A nanobody and its mutants against a two-component response regulator

Our starting design is a nanobody of 121 residues, modelled against helices and neighbouring loops of a two-component response regulator. Every structure and every effect on binding described here is a computed prediction, not a measurement.

The target sequence: MKVKNKILILDDDRYILDVLNEALTYADFEVKTALDIDSFYLELDSNKPDLVLIDFLLKGINGGEICHQLKITDVTDSIPVILMSGYPKVFGSLGTYGCDEFIAKPFDLYTLIDKIQGYMSISAIN

The starting nanobody: EVQLVESGGGVVQPGGSLRLSCAASGFTHPIYPMYWYRQAAGIERELIASIVSSVHKNYVKSVKGRFTISRDNSENTMYLQMNSLRAEDTGLYYCATRSPEDPLTPYEYHWGQGTLVTVSS

In silico complex, binder last:
Amino acid sequence: MKVKNKILILDDDRYILDVLNEALTYADFEVKTALDIDSFYLELDSNKPDLVLIDFLLKGINGGEICHQLKITDVTDSIPVILMSGYPKVFGSLGTYGCDEFIAKPFDLYTLIDKIQGYMSISAIN
Amino acid sequence: EVQLVESGGGVVQPGGSLRLSCAASGFTHPIYPMYWYRQAAGIERELIASIVSSVHKNYVKSVKGRFTISRDNSENTMYLQMNSLRAEDTGLYYCATRSPEDPLTPYEYHWGQGTLVTVSS
């Protein structure tokens, strides 16, 4: 049983990462952030997170494809993935990525924290 | 039109090696991710290896340590180096990718026709 649940956040906007890091740390999570896909995978491989938060539109690859990759890989397929996007037209395609949750930007931080805590409660029950 | 063409399959003895190639065309930019799947008789296609970023490659347990996925510097040809081949590696090997015309549209699978690998004495 872990003392703090670990959240790994991928977003190419440093301001978003800083805001999320502060808010989630205050909510008693262990937070790791990544600005790009390569640093995301290096952190993922080093320390398996309890939940992953991914911005949908990233340089090099969309975040939905990263979610898809996590869900088809045995060692990561059980990790909850929340996708974030400011582009509402992606709503129609979310099922093809297999994400557990989608949050539209701009979002309410309390709503995000509540959703994350819901996934941590389910994981703790086993 | 996006096209994937596999090559390099053949007949090999147990313990032998093969190198598969997948040539991709019809893309305007280098593509990630790229995948190798295999299909043994009577079984659904299974993912065996992927290259999903410049630093991240994945392998299923049954091939890890024996197979190596790589990509050449032109970024349109992917390889699968298969060493220490076993009878259970026999099957039709497909390369695949997921690629959109535009990053906001759903990615869809594009498949090659497959190349046959037979491991027998």
């Amino acid at each position: 049983m872990k003392v703090k649940n670990k959240i790994l956040i991928l977003d190419d906007d440093r301001y978003i990462l800083d805001v999320l890091n502060e808010a989630l740390t205050y909510a008693d999570f262990e937070v790791k952030t990544a600005l790009d896909i390569d640093s995301f995978y290096l952190e993922l491989d080093s320390n398996k997170p309890d939940l992953v938060l991914i911005d949908f539109l990233l340089k090099g690859i969309n975040g939905g494809e990263i979610c898809h990759q996590l869900k088809i890989t045995d060692v990561t397929d059980s990790i909850p993935v929340i996708l974030m996007s400011g582009y509402p037209k992606v709503f129609g395609s979310l099922g093809t990525y297999g994400c557990d949750e989608f949050i539209a930007k701009p979002f309410d931080l309390y709503t995000l924290i509540d959703k994350i805590q819901g996934y941590m409660s389910i994981s703790a029950i086993n | 039109e996006v096209q994937l063409v596999e090559s390099g399959g053949g007949v090999v003895q147990p313990g032998g090696s093969l190198r598969l190639s997948c040539a991709a065309s019809g893309f305007t930019h280098p593509i990630y991710p790229m995948y190798w799947y295999r299909q043994a008789a009577g079984i659904e296609r299974e993912l065996i290896a992927s290259i999903v970023s410049s630093v991240h490659k994945n392998y299923v347990k049954s091939v890890k340590g024996r197979f190596t996925i790589s990509r050449d510097n032109s970024e349109n040809t992917m390889y699968l180096q298969m060493n220490s081949l076993r009878a259970e590696d026999t099957g039709l090997y497909y390369c695949a990718t997921r690629s959109p015309e535009d990053p906001l549209t759903p990615y869809e699978y594009h498949w090659g026709q497959g190349t046959l690998v037979t491991v027998s004495s």

Numbering runs sequentially along each chain, without an antibody scheme. The nanobody's second binding loop, CDR2, lies against the target's Asp38, Tyr41, Asp45 and Gln69. CDR1 meets the target's Glu65, and the framework touches its Ile72. CDR3 stretches from the target's Glu65 and His68 across Asn62 to a patch around Phe56, Tyr87 and Val90. We compare each mutant of the nanobody with the baseline, the best design so far.

1. Assume we put lysine in place of Arg98. Is binding predicted to drop? Yes, it is. In the baseline this CDR3 arginine forms a salt bridge with the target's Glu65 and rests against its His68, whereas the mutant has no reliable pose. Lysine keeps the positive charge, so arginine's reach or its flat guanidinium group probably matters too. We keep arginine.

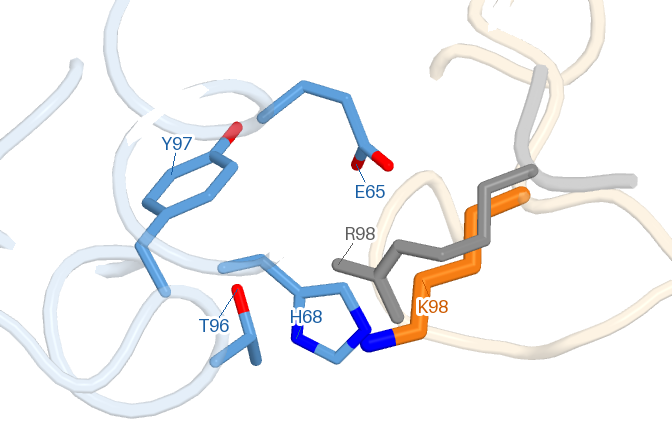
Lysine (new side chain, orange) in place of Arg98 (old, gray), laid onto the earlier pose beside target Glu65 and His68 (blue). Throughout, dashed lines are the polar contacts of just the one model drawn; a bond that most other predictions lack is treated as absent in the text.

2. Is the nanobody a worse binder with tyrosine in place of His56? No, it is predicted to bind better. The CDR2 histidine lies against the target's Tyr41 and hydrogen-bonds to its Asp45, while tyrosine packs against target Tyr41 and Gln69. Elsewhere, the binder's Pro106 gains contact with target Thr96, and the binder's Ser50 loses its hydrogen bond to Gln69. The larger ring may cover this helical surface well enough to outweigh the lost bonds. This mutant becomes the baseline.

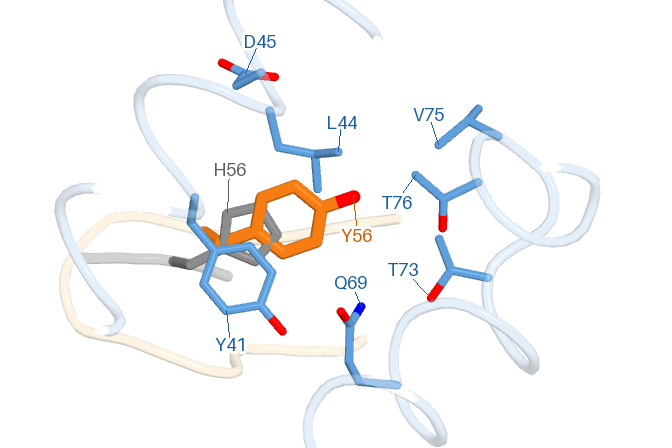
Tyrosine in place of His56, with target Tyr41, Asp45 and Gln69.

3. Can you tell me whether threonine in place of Val55 tends to improve or spoil binding? It is predicted to spoil it. This CDR2 valine sits against the target's Asp38 and Leu42, and the mutant cannot be placed with confidence. Threonine is similar in shape but trades a methyl for a hydroxyl, which presumably suits the greasy leucine less well. Valine stays.

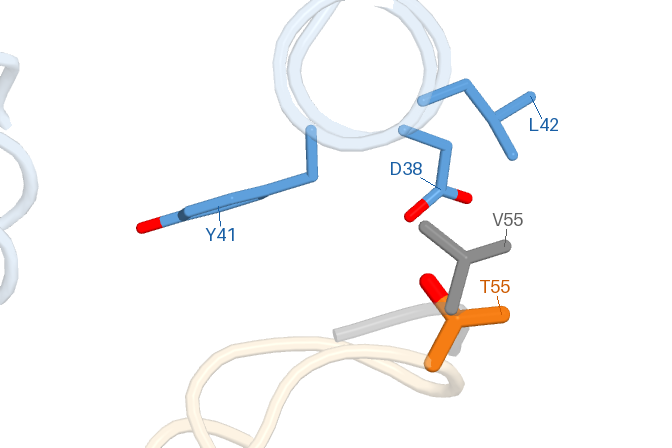
Threonine in place of Val55, with target Asp38, Tyr41 and Leu42.

4. Is the mutant with glycine in place of Thr105 worse at binding than the baseline? No, they are predicted to be comparable. This CDR3 threonine only grazes the target's Asn62, Lys89 and Tyr97, while glycine makes a backbone hydrogen bond to Tyr97. The binder's Ser54 and Arg98 gain hydrogen bonds, but its Pro103 loses its bond to Asn62. The changes may offset each other, and the baseline stands.

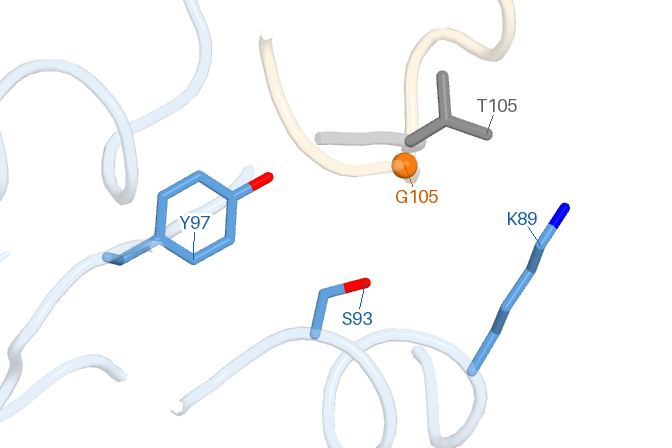
Glycine in place of Thr105, with target Lys89, Ser93 and Tyr97.

5. With valine in place of both Pro33 and Ser53, does the nanobody hold on more tightly? Seemingly not; its predicted grip stays similar. Pro33 in CDR1 touches the target's Ile61, and Ser53 in CDR2 hydrogen-bonds to target Asp38 and touches Tyr41. Both valines make only glancing contact, and the binder's Ser54 and Val55 lose contacts too. Its Tyr32, however, now engages target Tyr41 and Glu65, which may compensate. Neither mutation is kept.

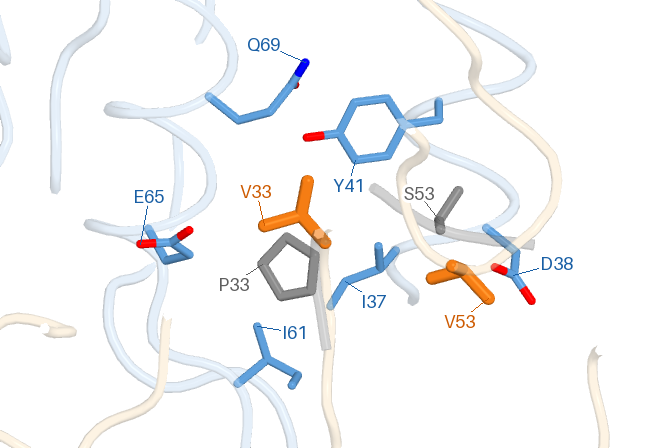
Valines in place of Pro33 and Ser53, with target Asp38, Tyr41, Ile61 and Glu65.

6. How does alanine in place of Met34 look for binding? Very poor; predicted binding deteriorates sharply. This CDR1 methionine has no lasting contact with the target, so contacts do not explain why the mutant lacks a dependable pose. The side chain may support the loop from within the nanobody's core, where alanine would leave a cavity. We keep methionine.

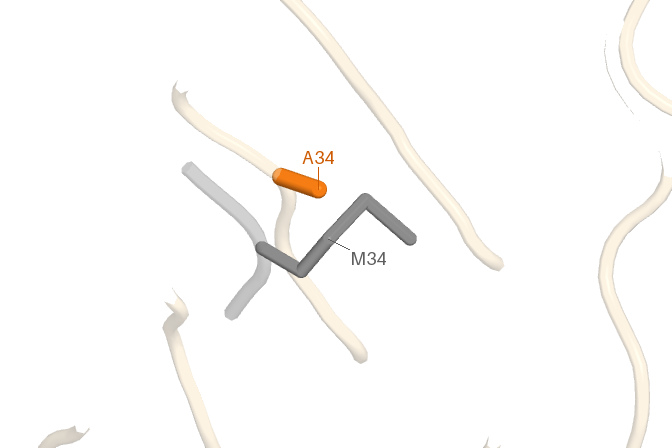
Alanine in place of Met34, with no target residue near enough to draw.

7. Assume we introduce valine in place of Tyr56 and threonine in place of Tyr109. Is binding predicted to drop? Yes, steeply. In the baseline, Tyr56 lies against the target's Tyr41 and Gln69, and Tyr109 in CDR3 hydrogen-bonds to its His68. No convincing pose emerges for the mutant. The shorter side chains may fail to reach those partners, but we cannot divide the blame between them. Both tyrosines stay.

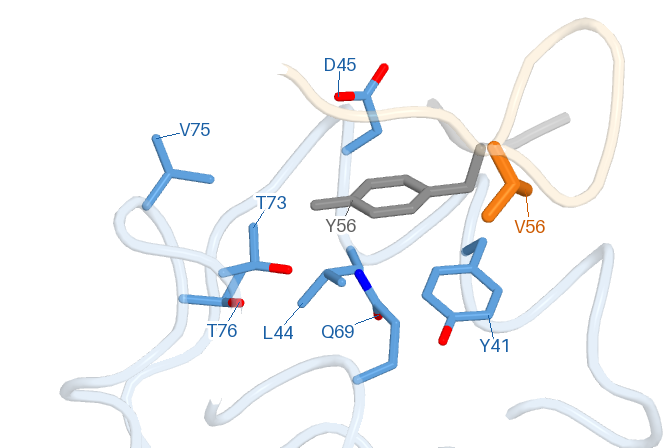
Valine in place of Tyr56, laid onto the earlier pose beside target Tyr41, Asp45 and Gln69.

8. Does glycine in place of Ser54 make a worse binder than the baseline? No, it is predicted to bind about the same. CDR2 loses the serine's hydrogen bond to the target's Asp38, along with Val55's contact there. Meanwhile the binder's Pro33 meets target Gln69, and the binder's Tyr56 meets target Asp45. That hydrogen bond appears dispensable, but the baseline is unchanged.

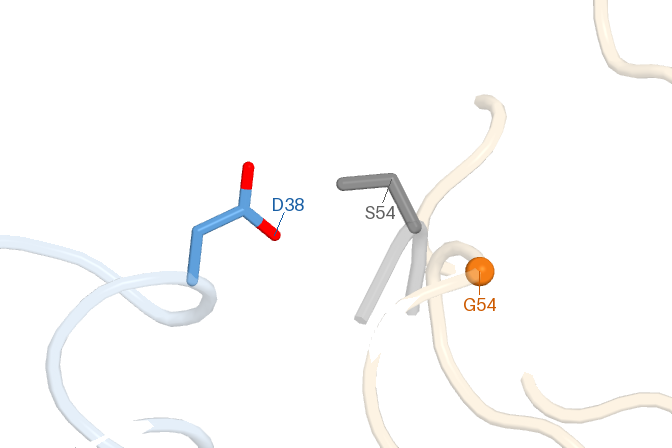
Glycine in place of Ser54, with target Asp38.

9. Would you say that arginine in place of Pro106 improves binding or spoils it? It is predicted to spoil it badly. This CDR3 proline nestles against the target's Ser93, Thr96 and Tyr97, and with arginine the pose becomes uncertain. A compact ring that restrains the backbone plausibly fits here better than a long, charged side chain. Proline remains.

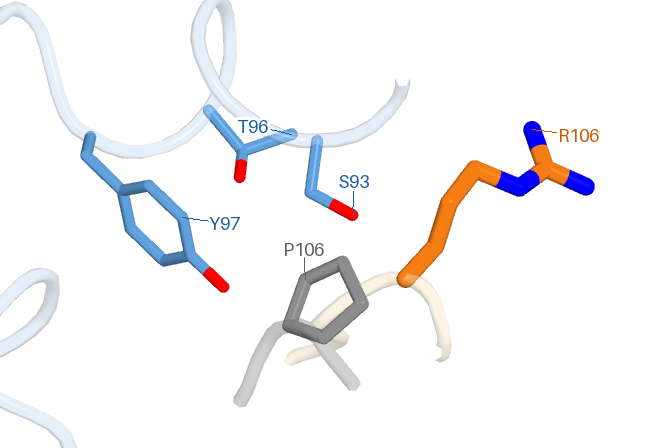
Arginine in place of Pro106, with target Ser93, Thr96 and Tyr97.

10. Is the mutant with leucine in place of Arg98 worse at binding than the baseline? Yes, it is predicted to be far worse. Leucine cannot form arginine's salt bridge to the target's Glu65, and the mutant finds no trustworthy pose. Together with the lysine result, this suggests that the site beside target Glu65 and His68 needs both charge and shape. Arginine stays.

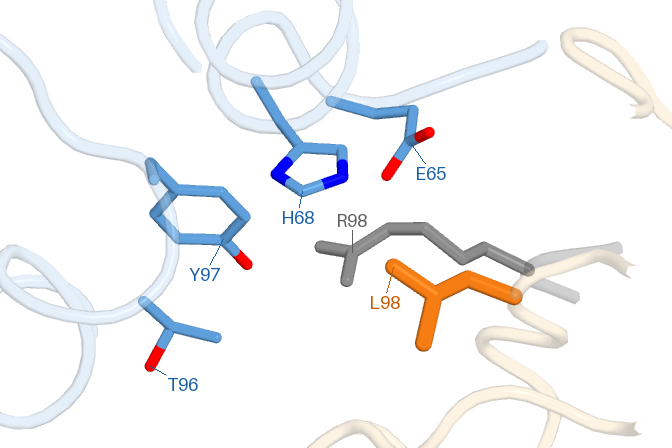
Leucine in place of Arg98, laid onto the earlier pose beside target Glu65 and His68.

11. Does the mutant with glycine in place of Asn58 hold the target more tightly? Seemingly not; its predicted grip loosens greatly. This CDR2 asparagine leans on the target's loop residue Thr73, and without it the nanobody's placement is unclear. Glycine removes the side chain and frees the backbone, and either could be costly. We retain asparagine.

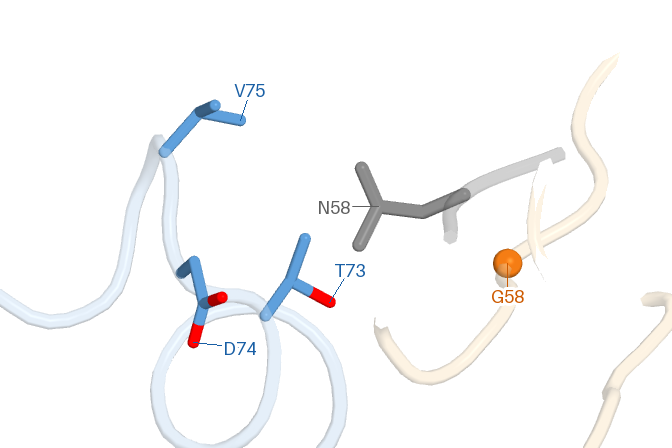
Glycine in place of Asn58, with target Thr73, Asp74 and Val75.

12. How does phenylalanine in place of Pro33 look for binding? Very promising: predicted binding improves greatly. Where proline touches the target's Ile61, phenylalanine reaches its Ile37, Glu65, Ile66 and Gln69. The binder's Val52 and Tyr56 also gain contact with target Ile37 and Asp45 respectively, although its Ser54 loses the bond to target Asp38. The ring probably fills a partly hydrophobic hollow between helices that proline and valine are too small to fill. This is our new baseline.

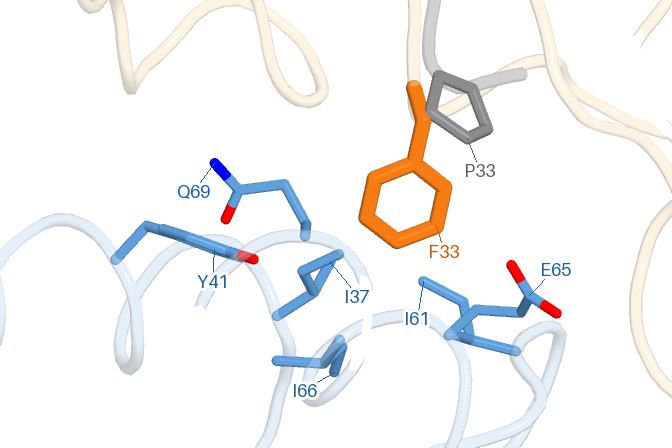
Phenylalanine in place of Pro33, with target Ile37, Glu65, Ile66 and Gln69.

13. Suppose we put glutamate in place of Ser53 and serine in place of Asn58. Is binding expected to fall? Yes, that is the prediction. Glutamate replaces a hydrogen bond to the target's Asp38 with a like charge close by, and the new serine only brushes target Gln69 and Thr73. Packing against the target's Ile37 and Leu42 also suffers. Repulsion is a reasonable suspect, but neither mutation is tested alone. Both are set aside.

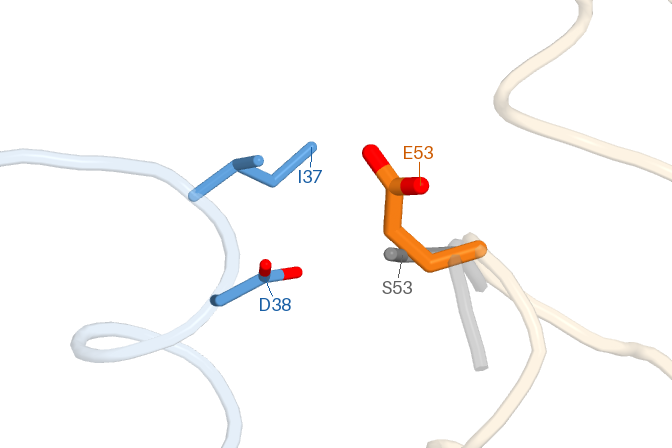
Glutamate in place of Ser53, with target Ile37 and Asp38.

14. Is this a worse binder with glutamine in place of Thr105? No, its computed binding is about the same. Both residues make a backbone hydrogen bond to the target's Asn62. As with glycine earlier, the result suggests that the side chain here matters little. We carry on with threonine.

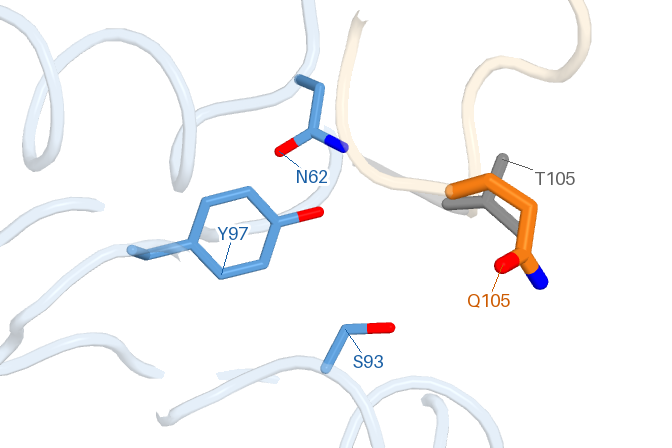
Glutamine in place of Thr105, with target Asn62, Ser93 and Tyr97.

15. Can anyone tell me whether leucine in place of Tyr56 helps or harms binding? It is predicted to harm it severely. Leucine still touches the target's Tyr41 but gives up its Asp45. The binder's Val52 and Val55 also lose target Ile37 and Asp38 respectively, though its Pro103 gains target Leu57. Hydrophobicity alone seems insufficient, and a flat ring may help seat the whole of CDR2. Tyrosine stays.

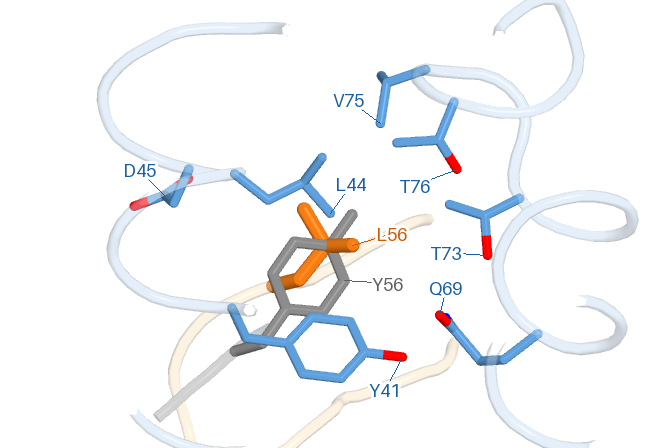
Leucine in place of Tyr56, with target Tyr41, Leu44 and Asp45.

16. Is the mutant with phenylalanine in place of Tyr56 worse than the baseline? No, their predicted binding is comparable. Phenylalanine rests against the target's Tyr41 and Asp45 just as tyrosine does. Only the hydroxyl is missing, so we can infer that the ring does the work. The baseline keeps tyrosine.

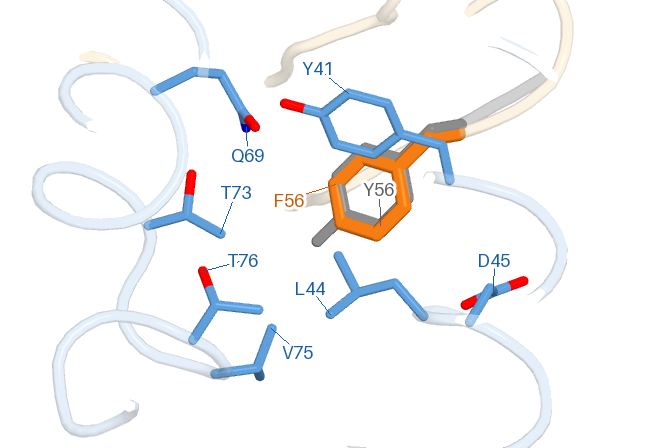
Phenylalanine in place of Tyr56, with target Tyr41, Asp45 and Gln69.

17. With arginine in place of Tyr56 and phenylalanine in place of Tyr107, does the nanobody hold on more tightly? Seemingly not; its modelled grip is far looser. Arginine keeps contact with the target's Tyr41 and forms a salt bridge with its Asp45. In CDR3, Tyr107 hydrogen-bonds to target Asn62 and Glu65, whereas phenylalanine lies against target Thr96 and Tyr97. The binder's Val55 and Pro106 lose contacts as well. Either mutation could be responsible, and the new salt bridge apparently cannot cover the cost. We keep neither.

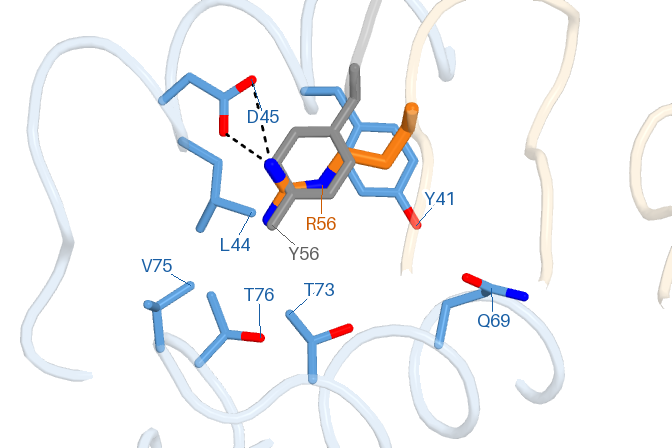
Arginine in place of Tyr56, with target Tyr41 and Asp45.

18. How do serine in place of Pro100 and proline in place of Tyr109 look for binding? Promising: predicted binding improves. Position 100 has no persistent target contact before or after, and position 109 gives up its hydrogen bond to the target's His68. The binder's Pro103, however, gains packing against target Leu57 and Gly60. Contacts at the mutated sites do not explain the gain, though together the mutations may reshape CDR3. Both enter the baseline.

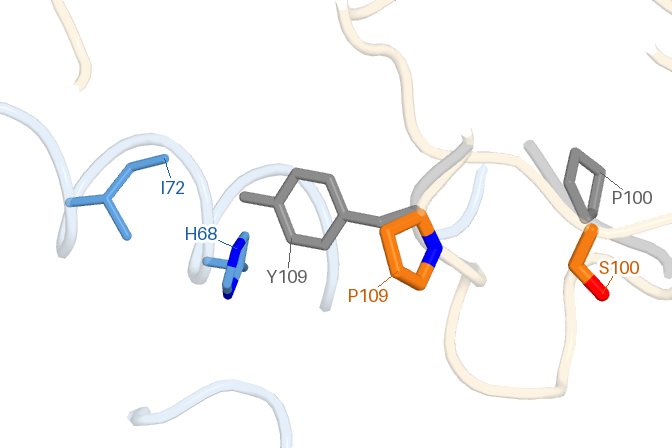
Serine in place of Pro100 and proline in place of Tyr109, with target His68 and Ile72.

The best design overall carries Phe33, Tyr56, Ser100 and Pro109. It is predicted to bind far better than the start, and its interface is modelled with confidence.

Its sequence: EVQLVESGGGVVQPGGSLRLSCAASGFTHPIYFMYWYRQAAGIERELIASIVSSVYKNYVKSVKGRFTISRDNSENTMYLQMNSLRAEDTGLYYCATRSSEDPLTPYEPHWGQGTLVTVSS

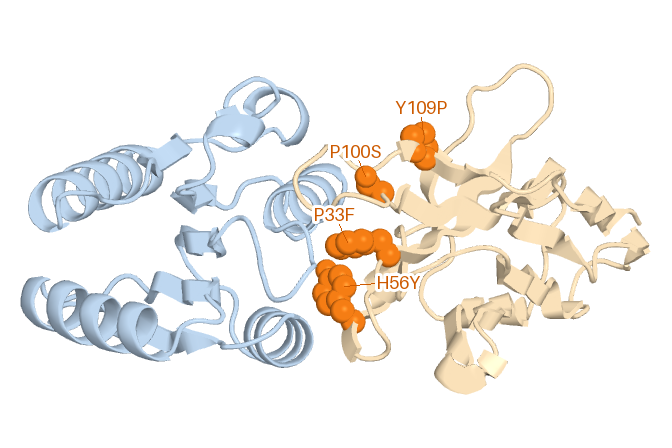
The whole final complex, with the target pale blue, the nanobody pale orange and the side chains that differ from the start as orange spheres.

What, then, does this target want from a binder? The predictions favor aromatic rings against its helices: phenylalanine at binder position 33, beside target Glu65, Ile66 and Gln69, and tyrosine or phenylalanine at position 56, over target Tyr41 and Asp45. Nearby they favor a small hydrogen-bond donor at 53 facing target Asp38, nonpolar valine at 55 against target Leu42, and asparagine at 58 against target Thr73.

In the favored CDR3, Arg98 and Asp102 pair with the target's Glu65 and Lys89 respectively. The binder's Pro103, Leu104 and Pro106 supply nonpolar packing, and its Tyr107 hydrogen-bonds to the backbone of target Asn62. Ser100 and Pro109 in that loop are favored as a pair, while binder positions 54 and 105 tolerate the replacements tried. The predictions argue against lysine or leucine at 98, leucine at 56, threonine at 55, arginine at 106, glycine at 58 and, less certainly, a negative charge at 53. They also favor keeping the binder's Met34, even though it makes no steady contact with the target.